# Editing a nanobody against a PTS EIIA domain

The starting design is a 123-residue nanobody modelled against a PTS EIIA type-2 domain-containing protein from Thermodesulfobacteriota. Every structure and outcome below is a computed prediction that no experiment has verified. Residues are numbered sequentially along each chain, rather than by an antibody scheme.

Target: MKIRDLLLENCFFVDINVKDKWHFFKEIAECIAKEINLPAEKIEKALVERERLGTTAVGGGIAIPHSRLEGLEKIVIAVALSRQGFYFESLDKKPVHLVFVVLAPENESSLYLKTLAQLARILKQEDIKKRLINAQNIQEFKEVLAEVDREY

Starting design: QVQLQESGGGLVQAGGSLRLSCTTSGLIASIDVMSWFRQAPGEEREFVGAIVLLYGFTDYADSVKGRFTISRDNAKNTFYLQMNSLKTEDTAVYYCAAGSEEPLGLLEGIGYWGQGTQVTVSS

Folding the sequences together gives this model.
Amino acid sequence: MKIRDLLLENCFFVDINVKDKWHFFKEIAECIAKEINLPAEKIEKALVERERLGTTAVGGGIAIPHSRLEGLEKIVIAVALSRQGFYFESLDKKPVHLVFVVLAPENESSLYLKTLAQLARILKQEDIKKRLINAQNIQEFKEVLAEVDREY
Amino acid sequence: QVQLQESGGGLVQAGGSLRLSCTTSGLIASIDVMSWFRQAPGEEREFVGAIVLLYGFTDYADSVKGRFTISRDNAKNTFYLQMNSLKTEDTAVYYCAAGSEEPLGLLEGIGYWGQGTQVTVSS
């Protein structure tokens, strides 16, 4: 499994324009719903409920919203970039520019955790993070990922 | 090499609480996931919960969600399993486990395991 293989390519946002993380969850859920054929309200609710337990912004302009989702058959990842950034209640008080939304089946434990750990490992590499944030399209984004995206 | 040691097990009444500790030593920087497992007599070892170390994301088995909480103390190289609202079904030997793969810290199939600590929940 590689992170690139989980990407919902039709839910890649080059420059999303949202007011805050709650508006973001609504918008991304509507896109994901079309790709996985599940209700957008179910997706939004899952992400919002997880976020209310504590921010999924991890600092340095990154957020990794994640949740299990009933009815989902495989792990999927949606990516959004924001050039100006938006408020995500990050502990470092900085706006978020790159979001990885990770949704997993209810019965998937090992691969879900490995996916989150793999994203964390990739994003701690500062040069890779900066290049991902500055990608101009999904192809450039995937090319940067390919340099560090290992089988897991 | 990572070494893991559990402690804090014991006998507790149903509805009570217990806190397990897992002290780590060795190449802790190469670990990306810390997990708790348990094994009841005659059963296979089952997943309880885990924490992704870099960002502190947690996940739990359905049977313990809402009752058990994983936390860490970086200064003491110690991970905790706080177990609340214990049930007789929670009786088991509890193991901590670390997942890593050198040099990137991603484990494929082989982890480090503690020796286990017994938790017994009486009715």

The binder initially sits on its CDR2. Its A50, V52 and L54, with framework F47, lie along the target helix bearing L113, L116, A117, A120 and K124. Binder Y55 and F57 cover target V58 and I64, with F57 also reaching H66, and binder D59 forms a salt bridge with target R68. Like charges meet where binder D62 approaches target E106 and binder K65 approaches target R68. Each mutant is made from, and compared with, the best design so far, called the working design.

## 1. D59Y, L104Y, L107Y and E108Y

For the binder in complex with the target, this mutant is predicted to be strongly affinity-reducing. In CDR2, D59 pairs with target R68 and rests against Y112 and L113, while the three CDR3 residues make little or no contact. Tyrosine cannot supply that salt bridge, but the mutant has no reliable placement, and no single edit can be blamed. The starting design stays.

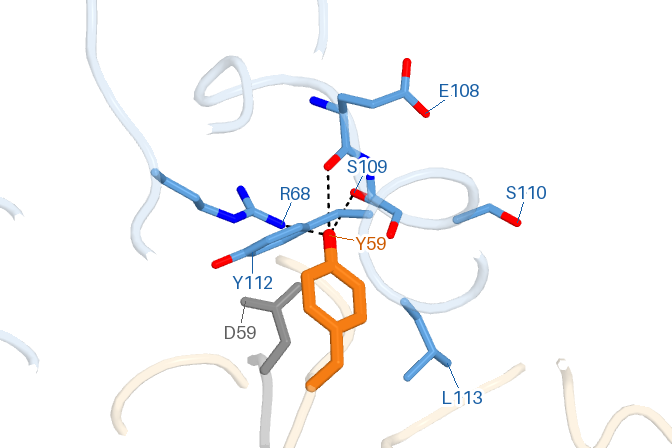
D59Y near target R68, Y112 and L113, with the old side chain gray, the new one orange and target residues blue. Each close-up shows one of several predicted models, with close polar atoms joined by dashes; the discussion ignores those that don't recur across predictions.

## 2. V33I

My guess from the prediction is that V33I strengthens binding. This CDR1 valine only grazes target A117, whereas isoleucine lies against L113, K114 and A117. Its extra carbon probably fills space along the helix, outweighing the lost contact between binder A50 and target L113. The mutant becomes the working design.

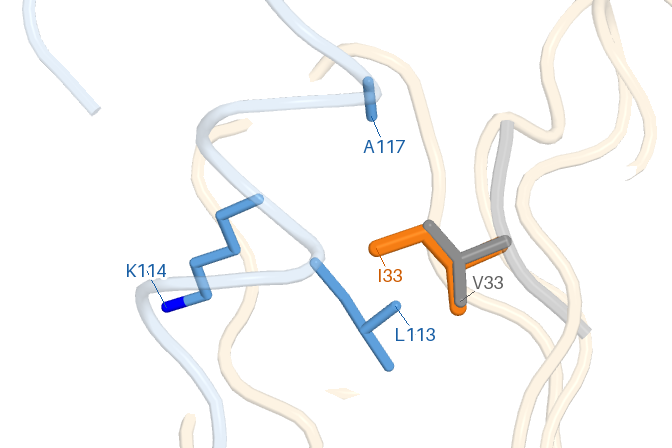
V33I beside target L113, K114 and A117.

## 3. L104S

L104S is predicted to leave this binder about as able to bind the target. The CDR3 leucine merely brushes target K114, and serine finds no lasting partner, so there seems to be little to lose in this pose. The edit is not retained.

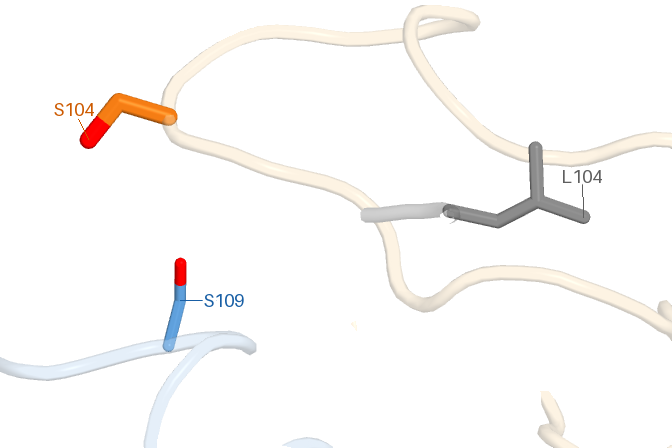
L104S with target S109, the old binder overlaid on the new pose.

## 4. F57S and G105Y

In the modelled complex, F57S with G105Y is a strongly affinity-reducing change. Binder F57 covers target V58, I64, H66 and L116, while G105 in CDR3 skims K114. Serine would leave that largely nonpolar patch uncovered, and tyrosine could constrain the loop. With no dependable pose, these possibilities cannot be separated, and both edits are dropped.

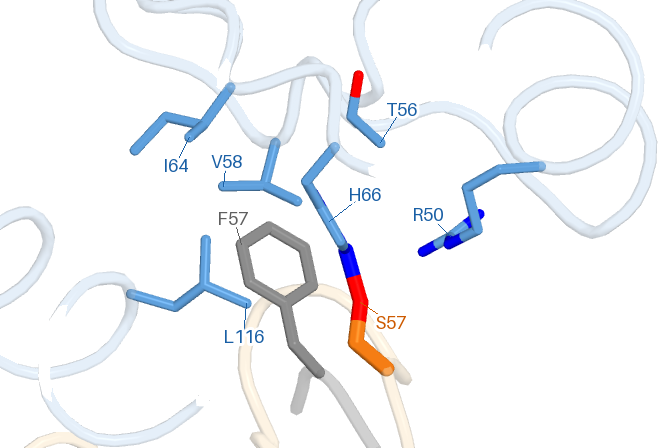
F57S among target V58, I64, H66 and L116.

## 5. F57E

I expect F57E to weaken binding greatly. Glutamate gains a salt bridge with target R50 and a hydrogen bond to H66, but gives up the ring's contacts with V58 and I64. The pose shifts, and binder V52 loses target L116 and A117 while binder I33 loses L113. The new polar contacts, including a bridge from binder D32 to target K124, apparently cannot repay the lost hydrophobic packing. F57 stays.

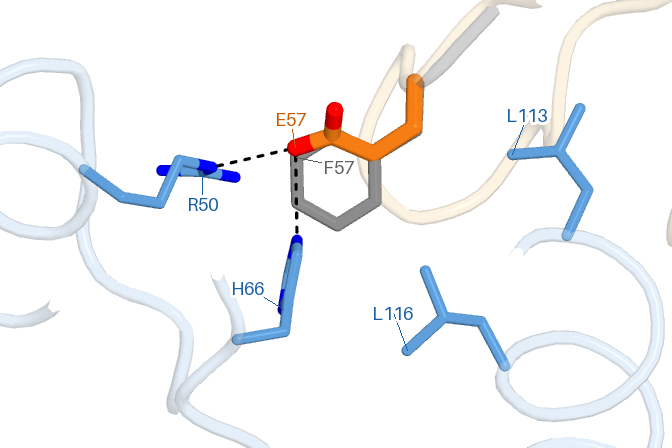
F57E with target R50, H66 and L116, the old binder overlaid on the new pose.

## 6. L54W, S100I, L104M and L106F

These edits are predicted to leave the binder less able to bind the target. Tryptophan at 54 keeps the leucine's contacts with target A120 and K124 and adds L123. In CDR3, I100 remains unengaged, M104 loses a marginal contact with target K114, and F106 loses the leucine's hold on target S110 and L113. That last loss may matter, although no edit is isolated. None is kept.

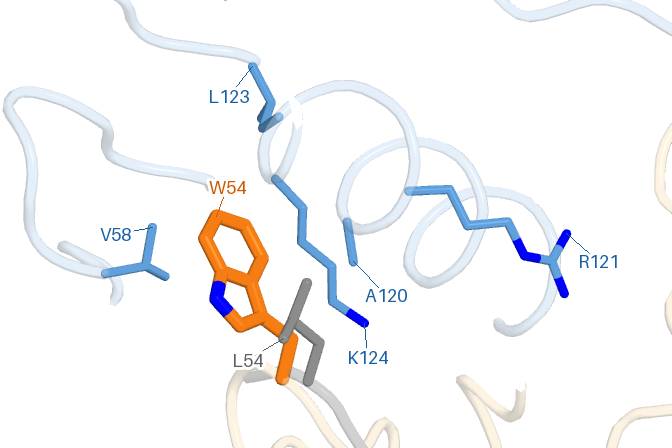
L54W beside target A120, L123 and K124.

## 7. Y55D

For the complex, Y55D is computed to be strongly affinity-reducing. The CDR2 tyrosine rests on target V58, I64 and A120. Aspartate only grazes V58, I64 and H66, and the binder adopts a different pose. A charged group is probably a poor match for this nonpolar surface, where it would shed water with little compensation. The edit is discarded.

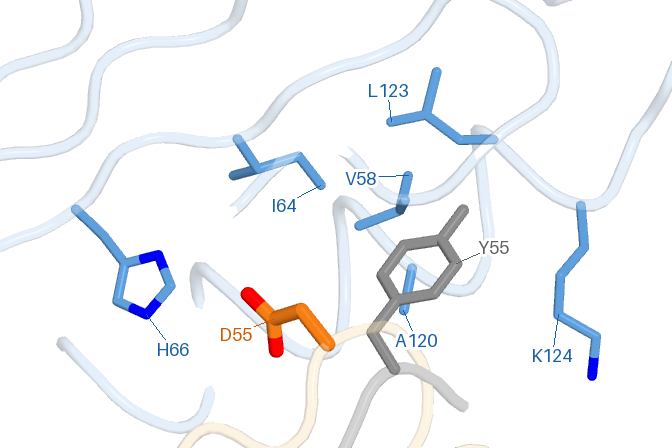
Y55D near target V58, I64, H66 and A120.

## 8. F57Y

My guess from the model is that F57Y weakens binding severely. The edit adds only a hydroxyl to the ring covering target V58, I64, H66 and L116, yet no convincing pose remains. Contacts therefore cannot explain the result, but together with the serine and glutamate mutants it suggests a site that favors a wholly nonpolar ring. F57 stays.

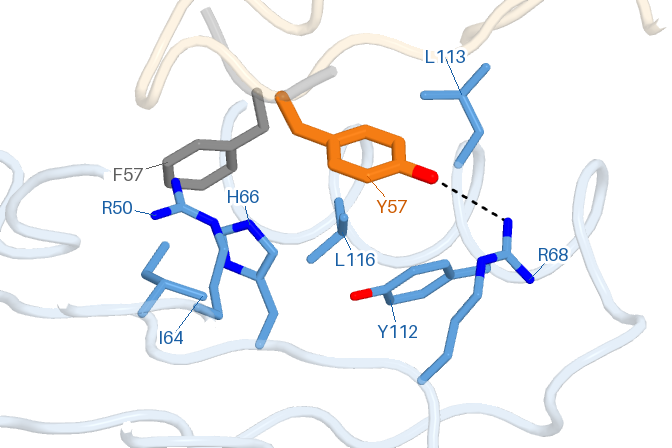
F57Y near target I64, H66 and L116.

## 9. E101L

E101L is predicted to leave this binder better able to bind the target. The CDR3 glutamate hardly reaches target R121, whereas leucine settles against K114, A117, Q118 and R121. Binder L54 also gains contact with R121. Lysine, glutamine and arginine have hydrocarbon stems beneath their polar tips, and these probably offer leucine a nonpolar bed. The mutant becomes the working design.

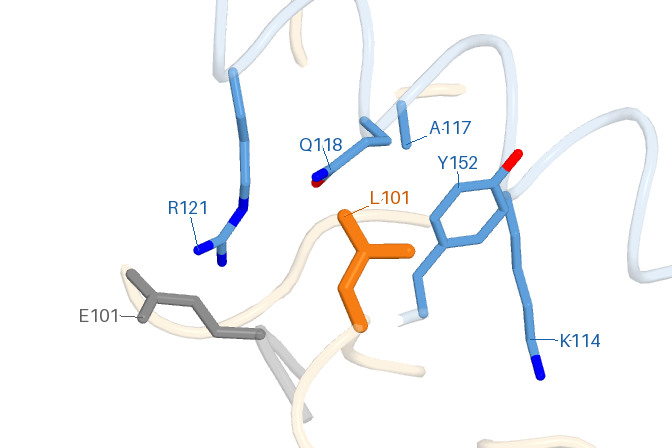
E101L with target K114, A117, Q118 and R121, the old binder overlaid on the new pose.

## 10. L101W

In the predicted complex, L101W is a strongly affinity-reducing change. Tryptophan keeps target Q118 and R121 and reaches Y152, but abandons K114 and A117, while binder L54 loses R121. The ring seems too large for the space leucine occupies, so hydrophobicity alone is not enough. L101 stays.

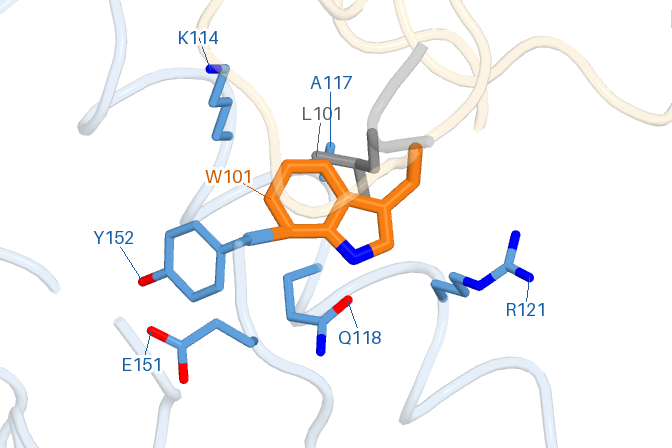
L101W among target K114, A117, Q118, R121 and Y152.

## 11. D59R

I expect D59R to weaken binding greatly. It replaces the acidic partner of target R68 with another positive charge, and the binder can no longer be placed reliably. Loss of the salt bridge is a likely cause, shared with the earlier mutant carrying D59Y, and repulsion may add to it. D59 stays.

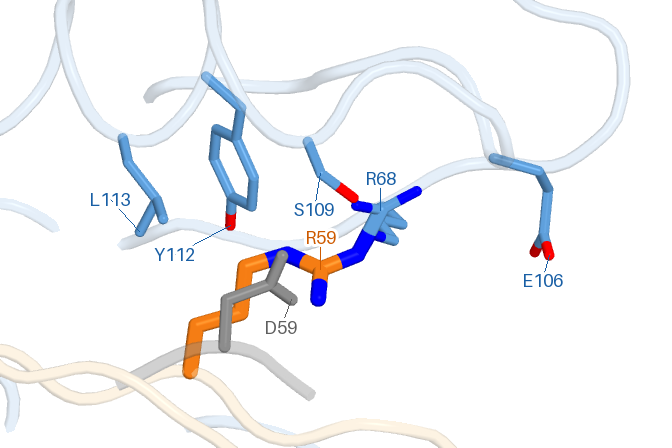
D59R near target R68, Y112 and L113.

## 12. A50G and E102R

This pair is predicted to leave the binder about as able to bind the target. Position 50 in CDR2 only brushes target L113 before and after, as position 102 in CDR3 does target R121. The pose shifts, giving the backbone of binder L101 a hydrogen bond to target R121 and bringing binder P103 against target Y152, with no evident net benefit. Neither edit is retained.

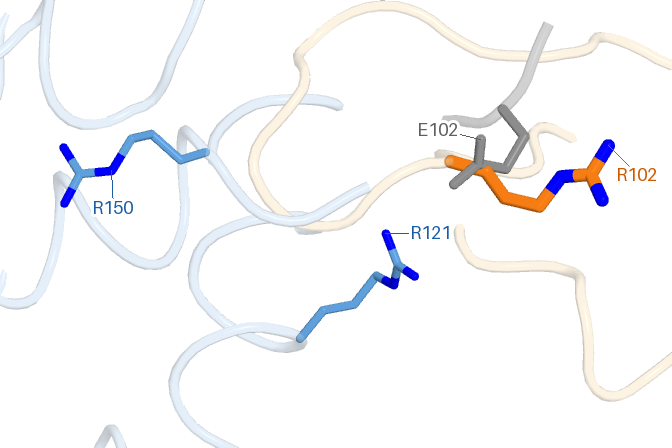
E102R near target R121 and R150.

## 13. Y55V, P103G, L104S and L107G

For the modelled complex, this combination is affinity-enhancing. Valine at 55 keeps target V58 and A120 while releasing I64, so unlike aspartate it preserves a nonpolar contact. In CDR3, G103 and S104 now skim target K114, and G107 remains unengaged. Binder E102 gains a salt bridge with target R121, and binder F57 trades target L116 for T56.

The glycines may let CDR3 settle more comfortably, but the gain belongs to the set, and L104S alone was neutral earlier. All four edits enter the working design.

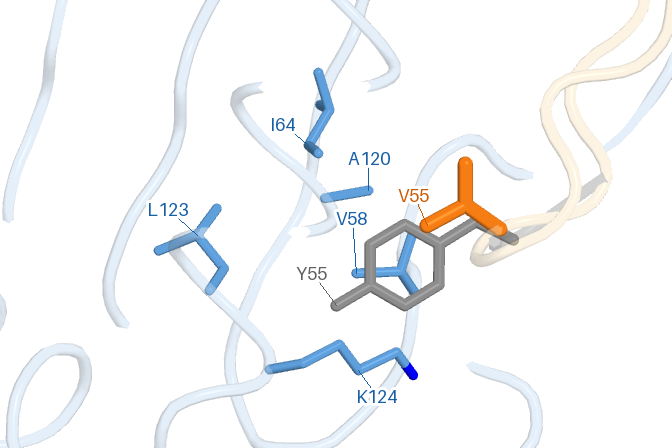
Y55V beside target V58, I64 and A120.

## 14. D32S and L101N

My guess from the prediction is that D32S with L101N weakens binding sharply. By now, D32 in CDR1 forms a salt bridge with target R121, which serine reduces to simple contact. Asparagine at 101 loses target K114, A117 and Q118 and scarcely meets R121.

As the pose shifts, binder I33 and L54 also lose helix contacts, although the backbone at binder A29 and I31 gains hydrogen bonds to target K124. Either edit could be responsible, and both are dropped.

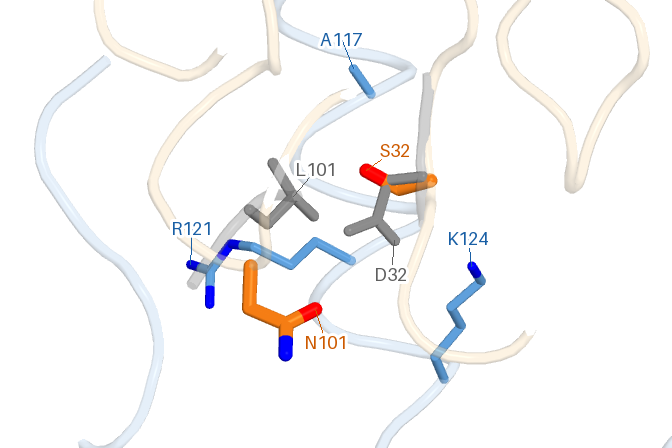
L101N and D32S with target A117, R121 and K124, the old binder overlaid on the new pose.

## 15. G105D

G105D is predicted to leave this binder about as able to bind the target. Glycine only grazes target K114, while aspartate forms a salt bridge with it. Such a pair, if exposed to water, may earn little more than it costs in hydration and loop freedom. The edit is not retained.

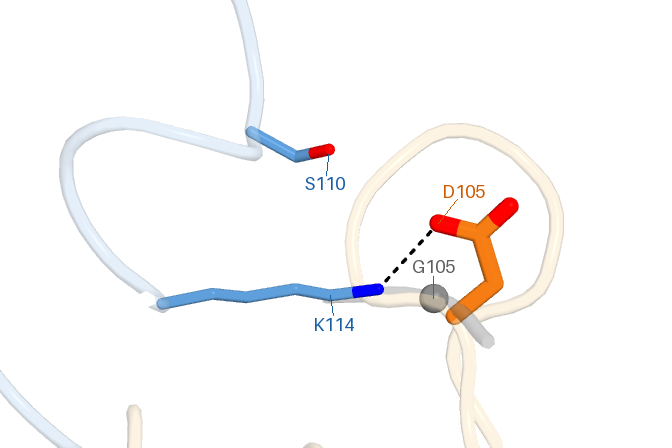
G105D near target S110 and K114.

## 16. G99L and G109S

In the computed complex, G99L with G109S is an affinity-enhancing change. Neither CDR3 glycine has a stable partner, but L99 now lies against target K114 and S109 hydrogen-bonds to it. This plausibly suits both the lysine's hydrocarbon stem and its charged tip.

The pose shifts, binder A50 regains target L113, and the backbone of binder G103 hydrogen-bonds to target Q118 and R121. Binder E102 loses its bridge to R121. The edits share the credit and enter the working design together.

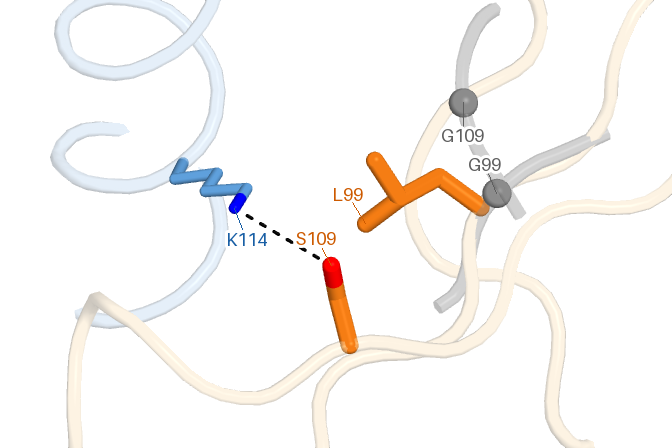
G99L and G109S around target K114.

## 17. D32S, D59R, L99S and G107Y

I expect these edits to weaken binding greatly. Binder S32 loses the salt bridge to target R121, and R59 loses the one to R68, lying instead against target S109, S110 and L113. Binder S99 releases target K114, and Y107 finds no steady partner.

In the shifted pose, binder F47 and A50 also lose target L113, and new backbone hydrogen bonds to target K124 do not appear to compensate. D59R was damaging alone and may explain much of this. None of the edits is kept.

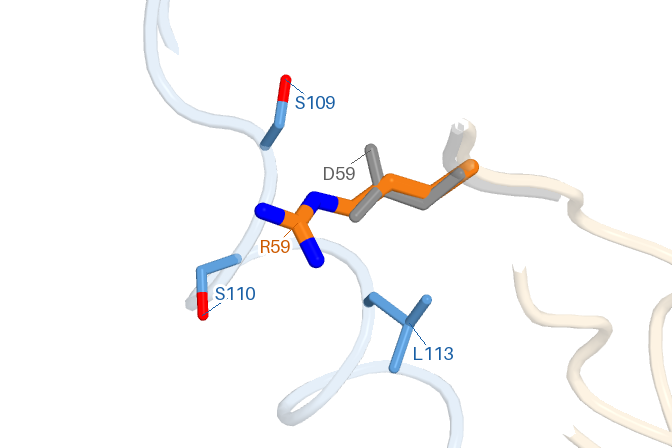
D59R with target S109, S110 and L113, the old binder overlaid on the new pose.

## 18. G103L and S109K

This pair is predicted to leave the binder less able to bind the target. L103 reaches target Y152 and keeps the backbone hydrogen bond to R121, but loses the one to Q118. K109 loses the serine's bond to target K114, whose charge it shares.

Although the backbone of binder E102 picks up target Q118 and R121, binder L101 loses R121 and binder S104 loses hydrogen bonds to target Q118 and D149. The pair seems to disturb a closely fitted loop, and both edits are dropped.

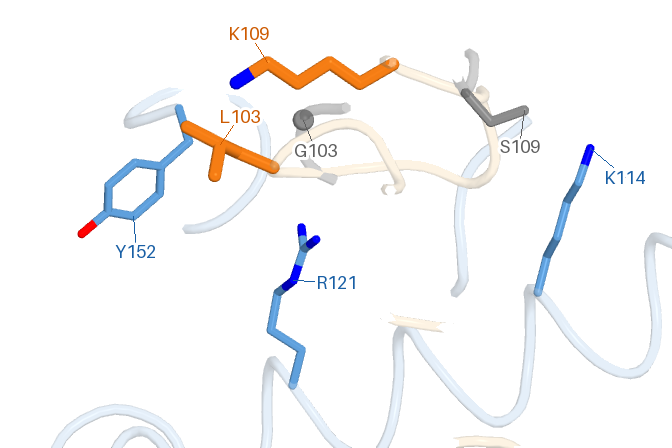
G103L and S109K with target K114, R121 and Y152.

## What the target asks of a binder

The best design is mutant 16, carrying V33I, Y55V, G99L, E101L, P103G, L104S, L107G and G109S. Its interface is modelled with confidence, and it is predicted to bind far better than the start.

Final design: QVQLQESGGGLVQAGGSLRLSCTTSGLIASIDIMSWFRQAPGEEREFVGAIVLLVGFTDYADSVKGRFTISRDNAKNTFYLQMNSLKTEDTAVYYCAALSLEGSGLGESIGYWGQGTQVTVSS

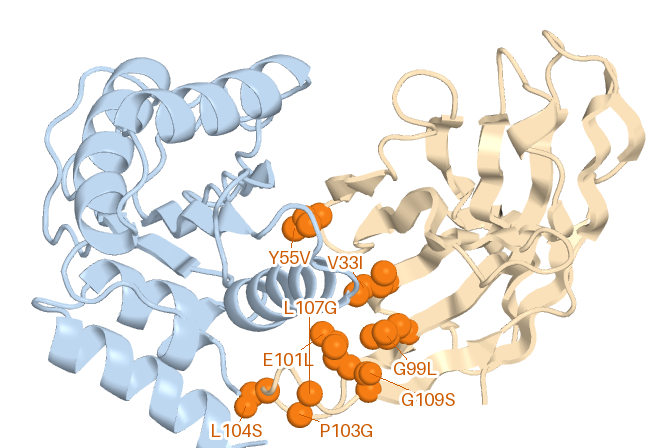
The final complex, with the target pale blue, the binder pale orange and side chains that differ from the start as orange spheres.

The predictions favor medium-sized aliphatic side chains along the target helix from L113 to K124. Binder I33 and L101 have the clearest support, each having helped as a single edit, and V52, L54 and L99 extend that surface. Over target V58, I64 and H66, phenylalanine is preferred at binder position 57, while neighboring 55 accepts tyrosine or, within the tested combination, valine. Aspartate is favored at binder 59 opposite target R68 and, less certainly, at 32 opposite R121.

In CDR3, the predictions favor small residues around the hydrophobic ones, though the evidence comes from combined edits. Binder G103, S104 and G105 offer backbone hydrogen bonds to target Q118, S104 also bonds to target K2 and D149, and S109 holds target K114. The unedited binder L106 ends up among target M1, L6, L111 and T115.

The changes to avoid, on these predictions, are an acid at binder 55, polar groups at 57, a positive charge at 59 and a bulky ring at 101. A new salt bridge is no guarantee of improvement, especially when it costs hydrophobic packing.